User: A lone histidine sits amid the many charged side chains of a helical site on this target, a zinc-ribbon domain-containing protein from Atribacterota.

The target sequence: MVLEGEVLKNYWNIFRLKMHLRSLIGEKDQGFLSLGKKAFQLIHDKELEREDLKENVQEILSIEDEIDQVREALHREMGQPPRKQCQSCGKYIDTYARYCPHCGNIQERSKSE

The starting antibody Fv: VH: QVQLVQSGSELKKPGASVKVSCKASEYLERKLYMNWVKQAPGQGFEWMGWINTYIGKTTYAQGFTGRFVFSLDTSVSTAYLQISSLKAEDTATYYCANHFHKALLYWGQGTTVTVSS VL: DVVMTQTPPSLPVNPGEPASISCRSSQSLLDSNGDNLLHWYLQKPGQSPQLLIYKASNRLSGVPDRFSGSGSGTDFTLKISWVEAEDVGVYFCSQGNYEPSTFGGGTKLEIK

Folding the sequences together gives this model.
Amino acid sequence: MVLEGEVLKNYWNIFRLKMHLRSLIGEKDQGFLSLGKKAFQLIHDKELEREDLKENVQEILSIEDEIDQVREALHREMGQPPRKQCQSCGKYIDTYARYCPHCGNIQERSKSE
Amino acid sequence: QVQLVQSGSELKKPGASVKVSCKASEYLERKLYMNWVKQAPGQGFEWMGWINTYIGKTTYAQGFTGRFVFSLDTSVSTAYLQISSLKAEDTATYYCANHFHKALLYWGQGTTVTVSS
Amino acid sequence: DVVMTQTPPSLPVNPGEPASISCRSSQSLLDSNGDNLLHWYLQKPGQSPQLLIYKASNRLSGVPDRFSGSGSGTDFTLKISWVEAEDVGVYFCSQGNYEPSTFGGGTKLEIK
């Protein structure tokens, strides 16, 4: 029960980080859209200066850095796979284990495969 | 723009506890990590560790694995550093900070904790 | 832990003179992307640190052009082309490639 709670927490952690990554990718797309609209208008009006887009570019670079940090956090969480209980002895084992390292019995495939 | 506002400086006796707060002007989760950094008087900086603002997972640097606890309250956009069983050597200014390209860009103003008998 | 050795510990300069601060790491700071994860901070009296240069040579927006960073691997330099009164404070290098992040001992820049 305590160990099963930790396995569910790991899945939850991965889910939350994946949702955050999806949100950041959307924010980056909106950042590029905003940059493009601003650049288009300034060029159309013949008023574009080098500094006009500086803030937009810095915002996009900041989002890209956050994306990189989330990808690193995901890699760490995915390197600690969730655990399941052995169907024969009840000891916690790796979710993808085909055989229990404690009792040697075969494990059924998980639905999420 | 991220602004990090920390709680006020504190004077404590050895053995007491302190809880330093760090409030983000925007959502705390706008940055993945909240770092804590110690600066003893007249000294350089020691990175104490971080807390992941999305999953609450903590990492403590080796010298900070015991009496130091990082926590979050996302409902008030605040991270906390709690130090228990205060010692004279804990006298320092403590900073919260967010990453930028593995550097620390956004810093709180610092909270000075003074531990004296 | 990666040791960051910063020299000199104190740097008195006249206004308008150049300044140079050295930072040496006990291990290479090149990451898997080829970036040198060496950063420079200024802590002005009574203030929190401010980032000046990240990844060895990238000047943060708003930092004057007279600040420049160079170096690779284990040896890095912060240069100030001409020192102004507002540059007074303690300069720190730090590395972000290895956990824990570690800092140099600082260089106190003073006007003579």

How do they meet?

Reply: Every structure and binding effect here is a computed prediction, with no experimental measurement behind it. Numbering runs sequentially along each chain; antibody residues carry VH or VL, and unprefixed residues are the target's.

That histidine, H20, lies against VH Y54 in CDR-H2, while VH I55 rests on N13, L17 and E77. CDR-H1 reaches S62, E66, Q69, V70 and R76, CDR-H3 meets D65, Q69 and E72, and CDR-L2 touches K54.

User: What does VH K31H do?

Reply: It is predicted to impair binding severely, so the starting sequence remains the working design. This CDR-H1 lysine hydrogen-bonds to S62 and forms a salt bridge with E66. A shorter, mostly neutral histidine may be unable to replace those links in this setting, but the mutant cannot be placed reliably enough to tell.

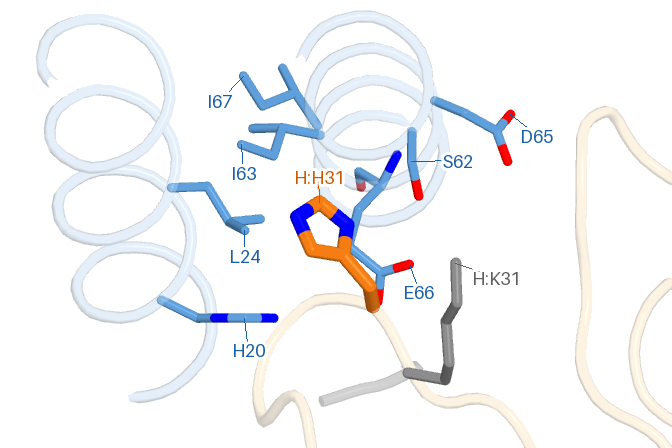
VH K31H is overlaid on the earlier pose near S62 and E66, with the old side chain gray, the new one orange and target residues blue. Here and below, any dashes link polar atoms that lie close in one sampled model; a bond that most other predictions lack is treated as absent in the text.

User: And VL S61I, in CDR-L2?

Reply: This mutant is expected to be a stronger binder and becomes the working design. Serine's hydrogen bond to K54 gives way to isoleucine lying against K54 and E55, whose carbon stems probably suit a nonpolar partner. Elsewhere, VH F100 settles against S62, and VH H99 loses its hydrogen bond to Q69.

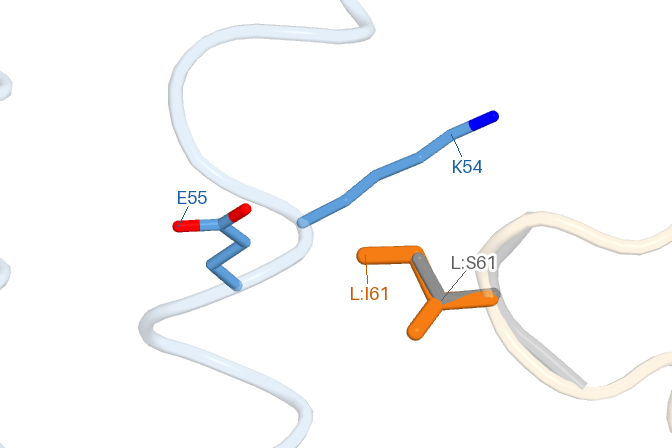
VL S61I appears beside K54 and E55, with the old binder overlaid on the new pose.

User: How does VH H101K fare?

Reply: It is predicted to impair binding and is dropped. The CDR-H3 histidine rests against D65 and hydrogen-bonds to it through the backbone. Lysine might seem a natural partner for aspartate, but the mutant has no dependable pose. Perhaps the ring's fit matters more than charge.

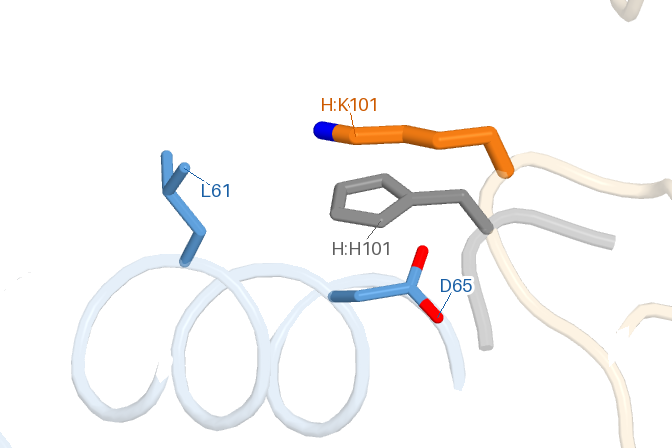
VH H101K is shown with L61 and D65.

User: What about VL S32W?

Reply: Predicted binding is about the same, so serine stays. This CDR-L1 position exchanges contact with K91 for contact with Y92, away from the helical site. The larger ring apparently adds no net benefit.

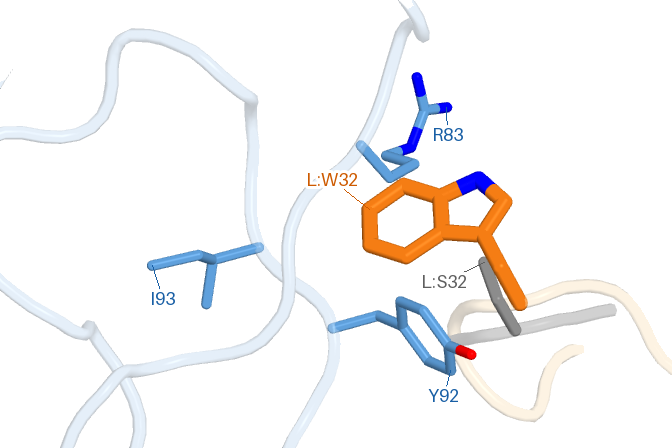
VL S32W is drawn near R83, Y92 and I93, with the old binder superposed on the new pose.

User: What comes of VH K57N + VH F100Q?

Reply: Little change in binding is expected, and neither is kept. In CDR-H2, asparagine gives up lysine's salt bridge and only grazes E77. In CDR-H3, glutamine keeps phenylalanine's contact with S62 and adds a hydrogen bond, while VH H101 loses its packing against D65. Gains and losses may cancel, or each may be small.

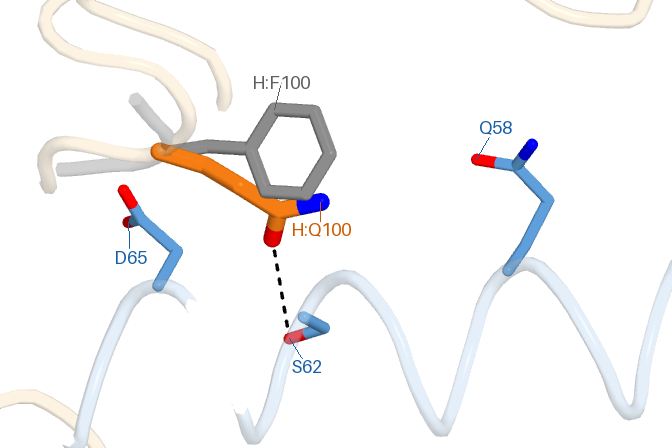
VH F100Q is shown with Q58, S62 and D65.

User: And VL L60W?

Reply: It leaves predicted binding essentially unchanged, so leucine remains. Tryptophan lies against Q58, which the CDR-L2 leucine only skims, but closer contact here seems to count for little.

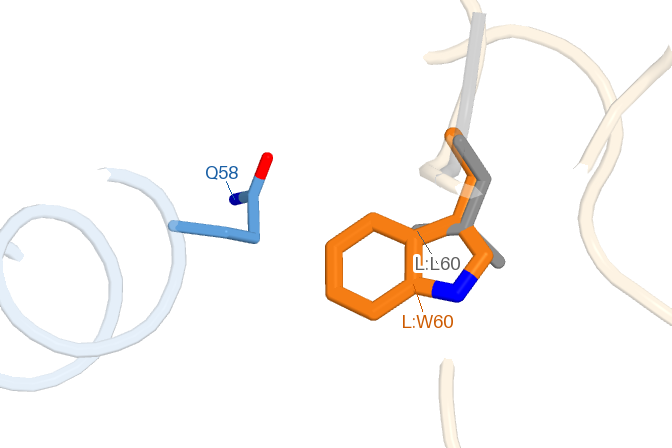
VL L60W appears next to Q58.

User: What happens with VH L32D + VL L60K?

Reply: This mutant is expected to be a much weaker binder and is discarded. VH L32, in CDR-H1, nestles against Q69 and V70, with a backbone hydrogen bond to E66; VL L60 hardly reaches Q58. No trustworthy pose emerges for the mutant. Putting aspartate against a valine and near a glutamate is plausibly costly, though the pair leaves the cause unresolved.

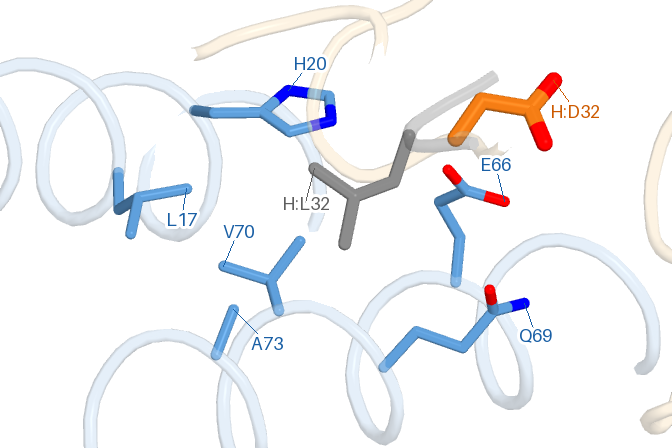
VH L32D is overlaid on the earlier pose near E66, Q69 and V70.

User: How about VH K57R?

Reply: Binding is predicted to hold roughly steady, and lysine stays. Arginine preserves the salt bridge with E77, though not the packing, while VL I61 loses contact with K54. Either positive side chain seems acceptable.

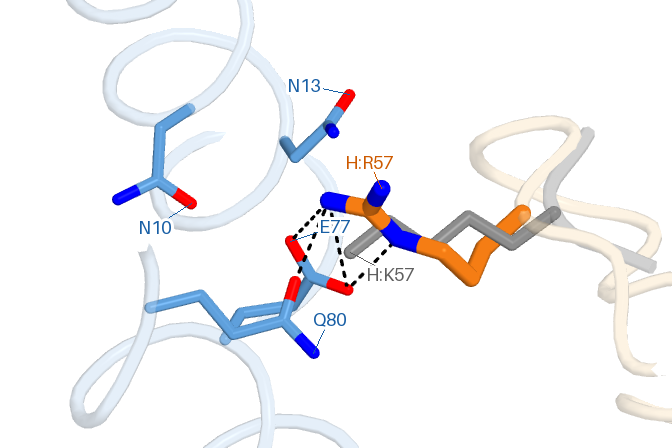
VH K57R is shown among N10, N13, E77 and Q80.

User: What does VH E29S do?

Reply: It is predicted to improve binding and joins the working design. The CDR-H1 glutamate only brushes H20, and serine makes no lasting contact, but nearby VH Y27 now lies against E59 and hydrogen-bonds to it. The benefit may be indirect, through a resettled loop or less negative charge facing an acidic surface.

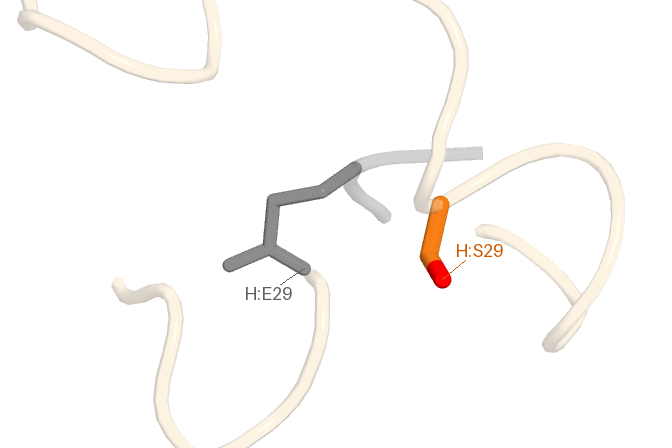
VH E29S is shown with no target residue close enough to draw.

User: And VH Y27F, in the same loop?

Reply: A weaker binder is expected, so tyrosine is retained. Phenylalanine lacks the hydroxyl, and both the hydrogen bond and the packing with E59 disappear. VH Y33 also loses its hydrogen bond to R76. VH K31 regains a salt bridge with E66 that has lapsed in the working design, apparently without making up the difference.

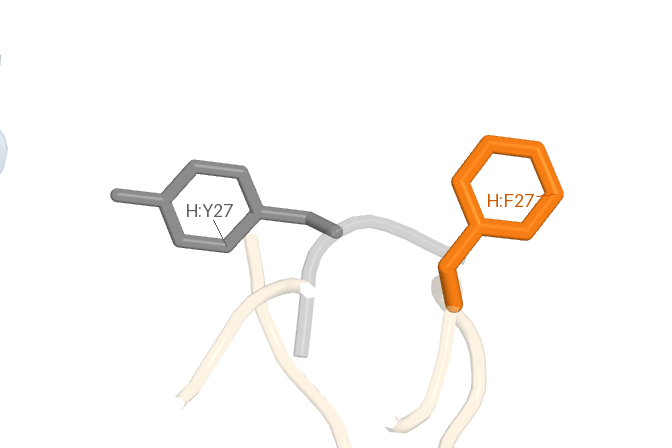
VH Y27F is drawn with the old binder on the new pose and no target residue in range.

User: What about VH Y54K + VL I61T?

Reply: Together they are predicted to impair binding, and both are left out. Lysine still leans on H20 but loses tyrosine's hydrogen bond to it and the backbone bond to R16. Threonine scarcely reaches Q58, whereas isoleucine covers K54, E55 and Q58. VH Y27 also loses its packing against E59.

New contacts link VH K31 to E66, VL N97 to the C89 backbone and VL Y98 to Q87. The losses presumably outweigh these, but neither mutation can be singled out.

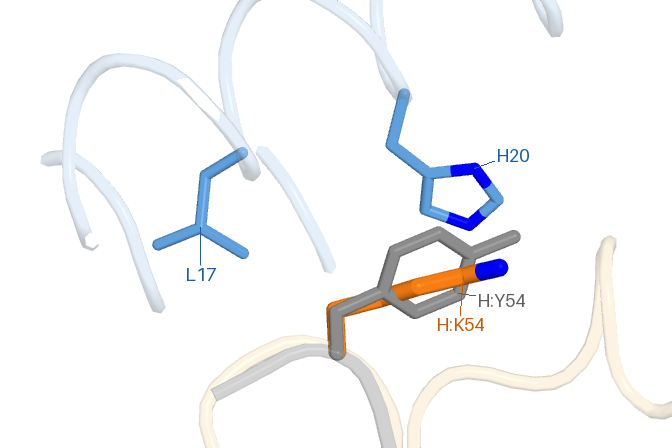
VH Y54K appears beside L17 and H20.

User: How does VH K31H + VH Y54V fare?

Reply: This mutant is expected to be a stronger binder, and both mutations enter the working design. Valine gives up the hydrogen bond to H20, keeps the backbone bond to R16, and fits against R16, L17 and H20. Histidine trades lysine's hydrogen bond to S62 for packing against E66.

Around them, the VH S29 backbone bonds to H20, VH R30 engages E59 and S62, and VH Y27 leaves E59. A compact nonpolar residue plausibly suits the L17 patch, but valine is never tested alone. Since VH K31H by itself is strongly unfavorable in the starting design, its effect may depend on its neighbors.

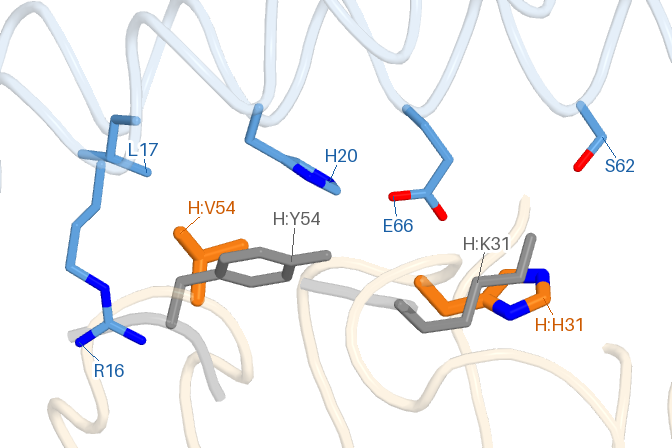
VH K31H + VH Y54V is shown with R16, L17, H20, S62 and E66.

User: What does VH H101K do in this background?

Reply: It is predicted to impair binding sharply, so histidine stays. As before, the histidine has packing and a backbone hydrogen bond with D65, and the lysine mutant's placement is uncertain. The repeat supports the inference that opposite charge cannot replace that fit.

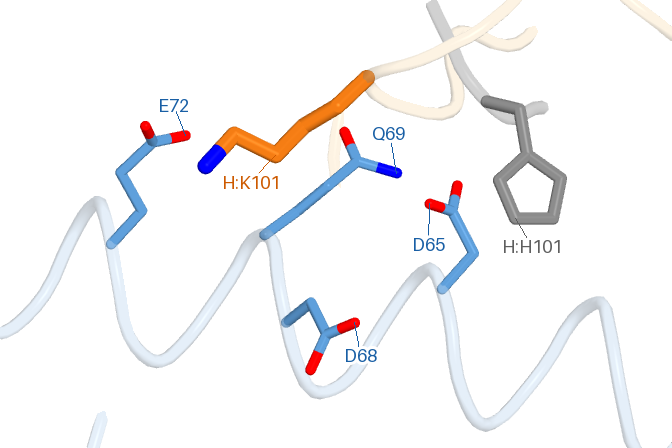
VH H101K is overlaid on the earlier pose near D65, D68, Q69 and E72.

User: And VL Y98H?

Reply: No appreciable change in binding is predicted, and it is not adopted. The CDR-L3 tyrosine only grazes Q85, C86 and Q87, and histidine has no consistent contact, so there seems little to lose.

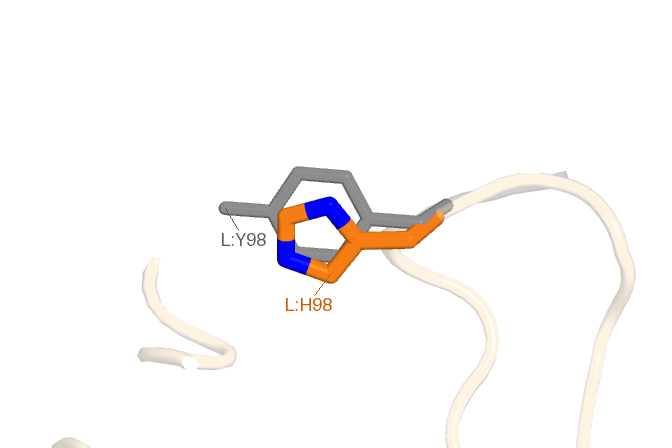
VL Y98H appears with the old binder on the new pose and no target residue near enough to draw.

User: What comes of VH N52V + VH H99R?

Reply: The pair is predicted to improve binding and is carried forward. In CDR-H3, histidine merely skims E66 and Q69, whereas arginine lies along Q69, bonds to it through the backbone and forms a salt bridge with E72. In CDR-H2, asparagine lightly touches L17 and A73, and valine just A73.

The pose shifts as well. VH R30 moves from E59 and S62 to E66, which VH H31 leaves; VH Y33 bonds to the A73 backbone; and VH W50 meets R76. Arginine's reach and charge offer a plausible explanation, but its share cannot be separated from valine's.

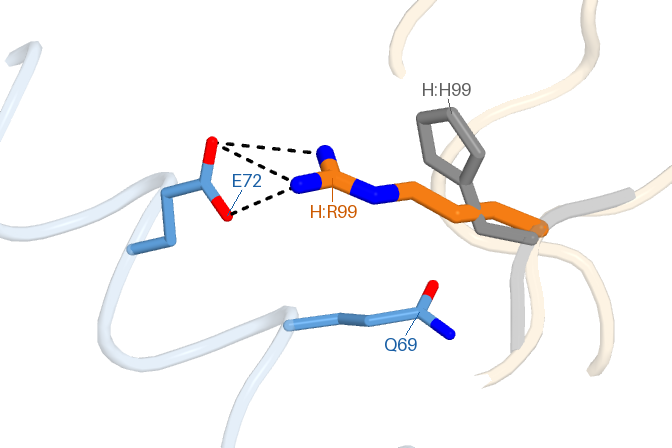
VH H99R is shown beside Q69 and E72, with the old binder overlaid on the new pose.

User: How about VH Y33N + VH V54D?

Reply: A far weaker binder is expected, so the working design stands. Asparagine hydrogen-bonds to Q69 but loses tyrosine's packing against Q69 and A73 and its bond to the A73 backbone. Aspartate stays against L17 and H20, bonding to the latter, but leaves R16.

The pose moves, breaking the links from VH R30 to E66, VH W50 to R76 and the VH R99 backbone to Q69, while VH H31, VH F100 and VL I61 gain contacts. Losing the ring, placing a charge beside L17, or both could be responsible.

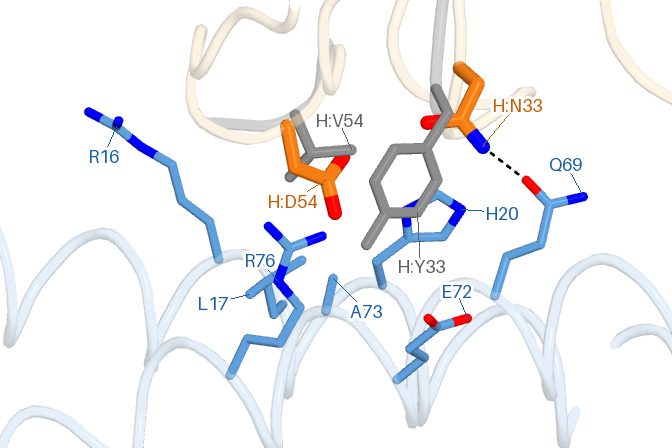
VH Y33N + VH V54D is drawn with target residues including R16, L17, H20, Q69 and A73.

User: And VH L32F + VL S32Y?

Reply: They are predicted to impair binding, and neither is kept. Phenylalanine retains leucine's contacts with Q69 and V70 and adds L17, H20 and A73. Tyrosine, where serine now has no stable contact, meets A97 and pairs backbones with Y99.

VL E99 also escapes the like charge of E72, yet the VH R30 salt bridge with E66 and the VH Y33 bond to A73 are lost. The extra bulk may disturb those polar links, though either mutation could be the cause.

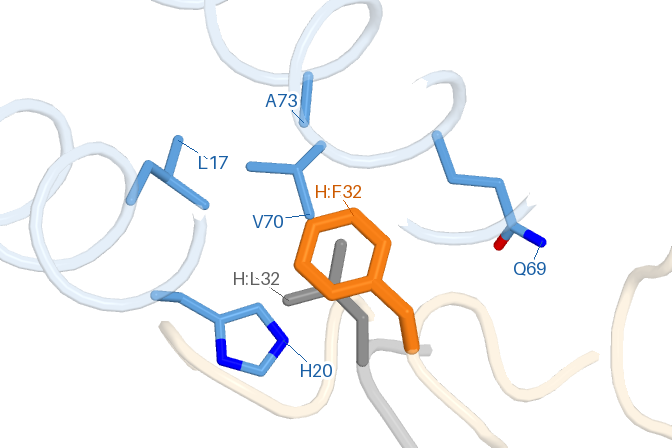
VH L32F is shown among L17, H20, Q69, V70 and A73.

User: Which design is best overall?

Reply: It carries VH E29S + VH K31H + VH N52V + VH Y54V + VH H99R + VL S61I. It is expected to be a much stronger binder than the start, and its interface is modelled with confidence.

Its sequence: VH: QVQLVQSGSELKKPGASVKVSCKASEYLSRHLYMNWVKQAPGQGFEWMGWIVTVIGKTTYAQGFTGRFVFSLDTSVSTAYLQISSLKAEDTATYYCANRFHKALLYWGQGTTVTVSS VL: DVVMTQTPPSLPVNPGEPASISCRSSQSLLDSNGDNLLHWYLQKPGQSPQLLIYKASNRLIGVPDRFSGSGSGTDFTLKISWVEAEDVGVYFCSQGNYEPSTFGGGTKLEIK

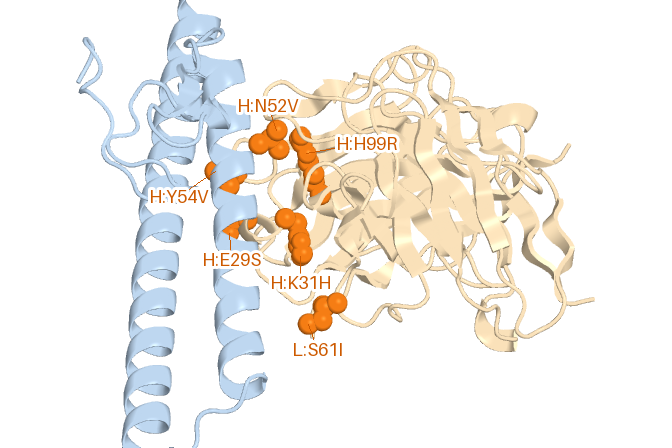
The whole final complex shows the target in pale blue, the binder in pale orange and the side chains that differ from the start as orange spheres.

User: What does this target want from a binder?

Reply: The predictions favor moderately sized nonpolar side chains against the helices: VH L32 on Q69 and V70, VH V54 on R16, L17 and H20, VH I55 on N13, L17 and E77, and VL I61 on K54 and Q58. Rings complete the fit, with VH Y33 on Q69 and A73, VH W50 on R76 and VH H101 on D65.

Around these, the favored design pairs opposite charges: VH R30 with E27 and E66, VH R99 with E72, VL E99 with R76, and the more replaceable VH K57 with E77. Small, neutral VH S29 is preferred to glutamate and offers its backbone to H20.

The predictions argue against lysine in place of VH H101, despite the nearby acid. Less directly, because the evidence comes from paired mutations, they discourage charge at VH position 54, aspartate or extra bulk at VH position 32, and shrinking VH Y33 or VL I61. Larger aromatics at the VL edge bring no predicted gain, even where they add contact.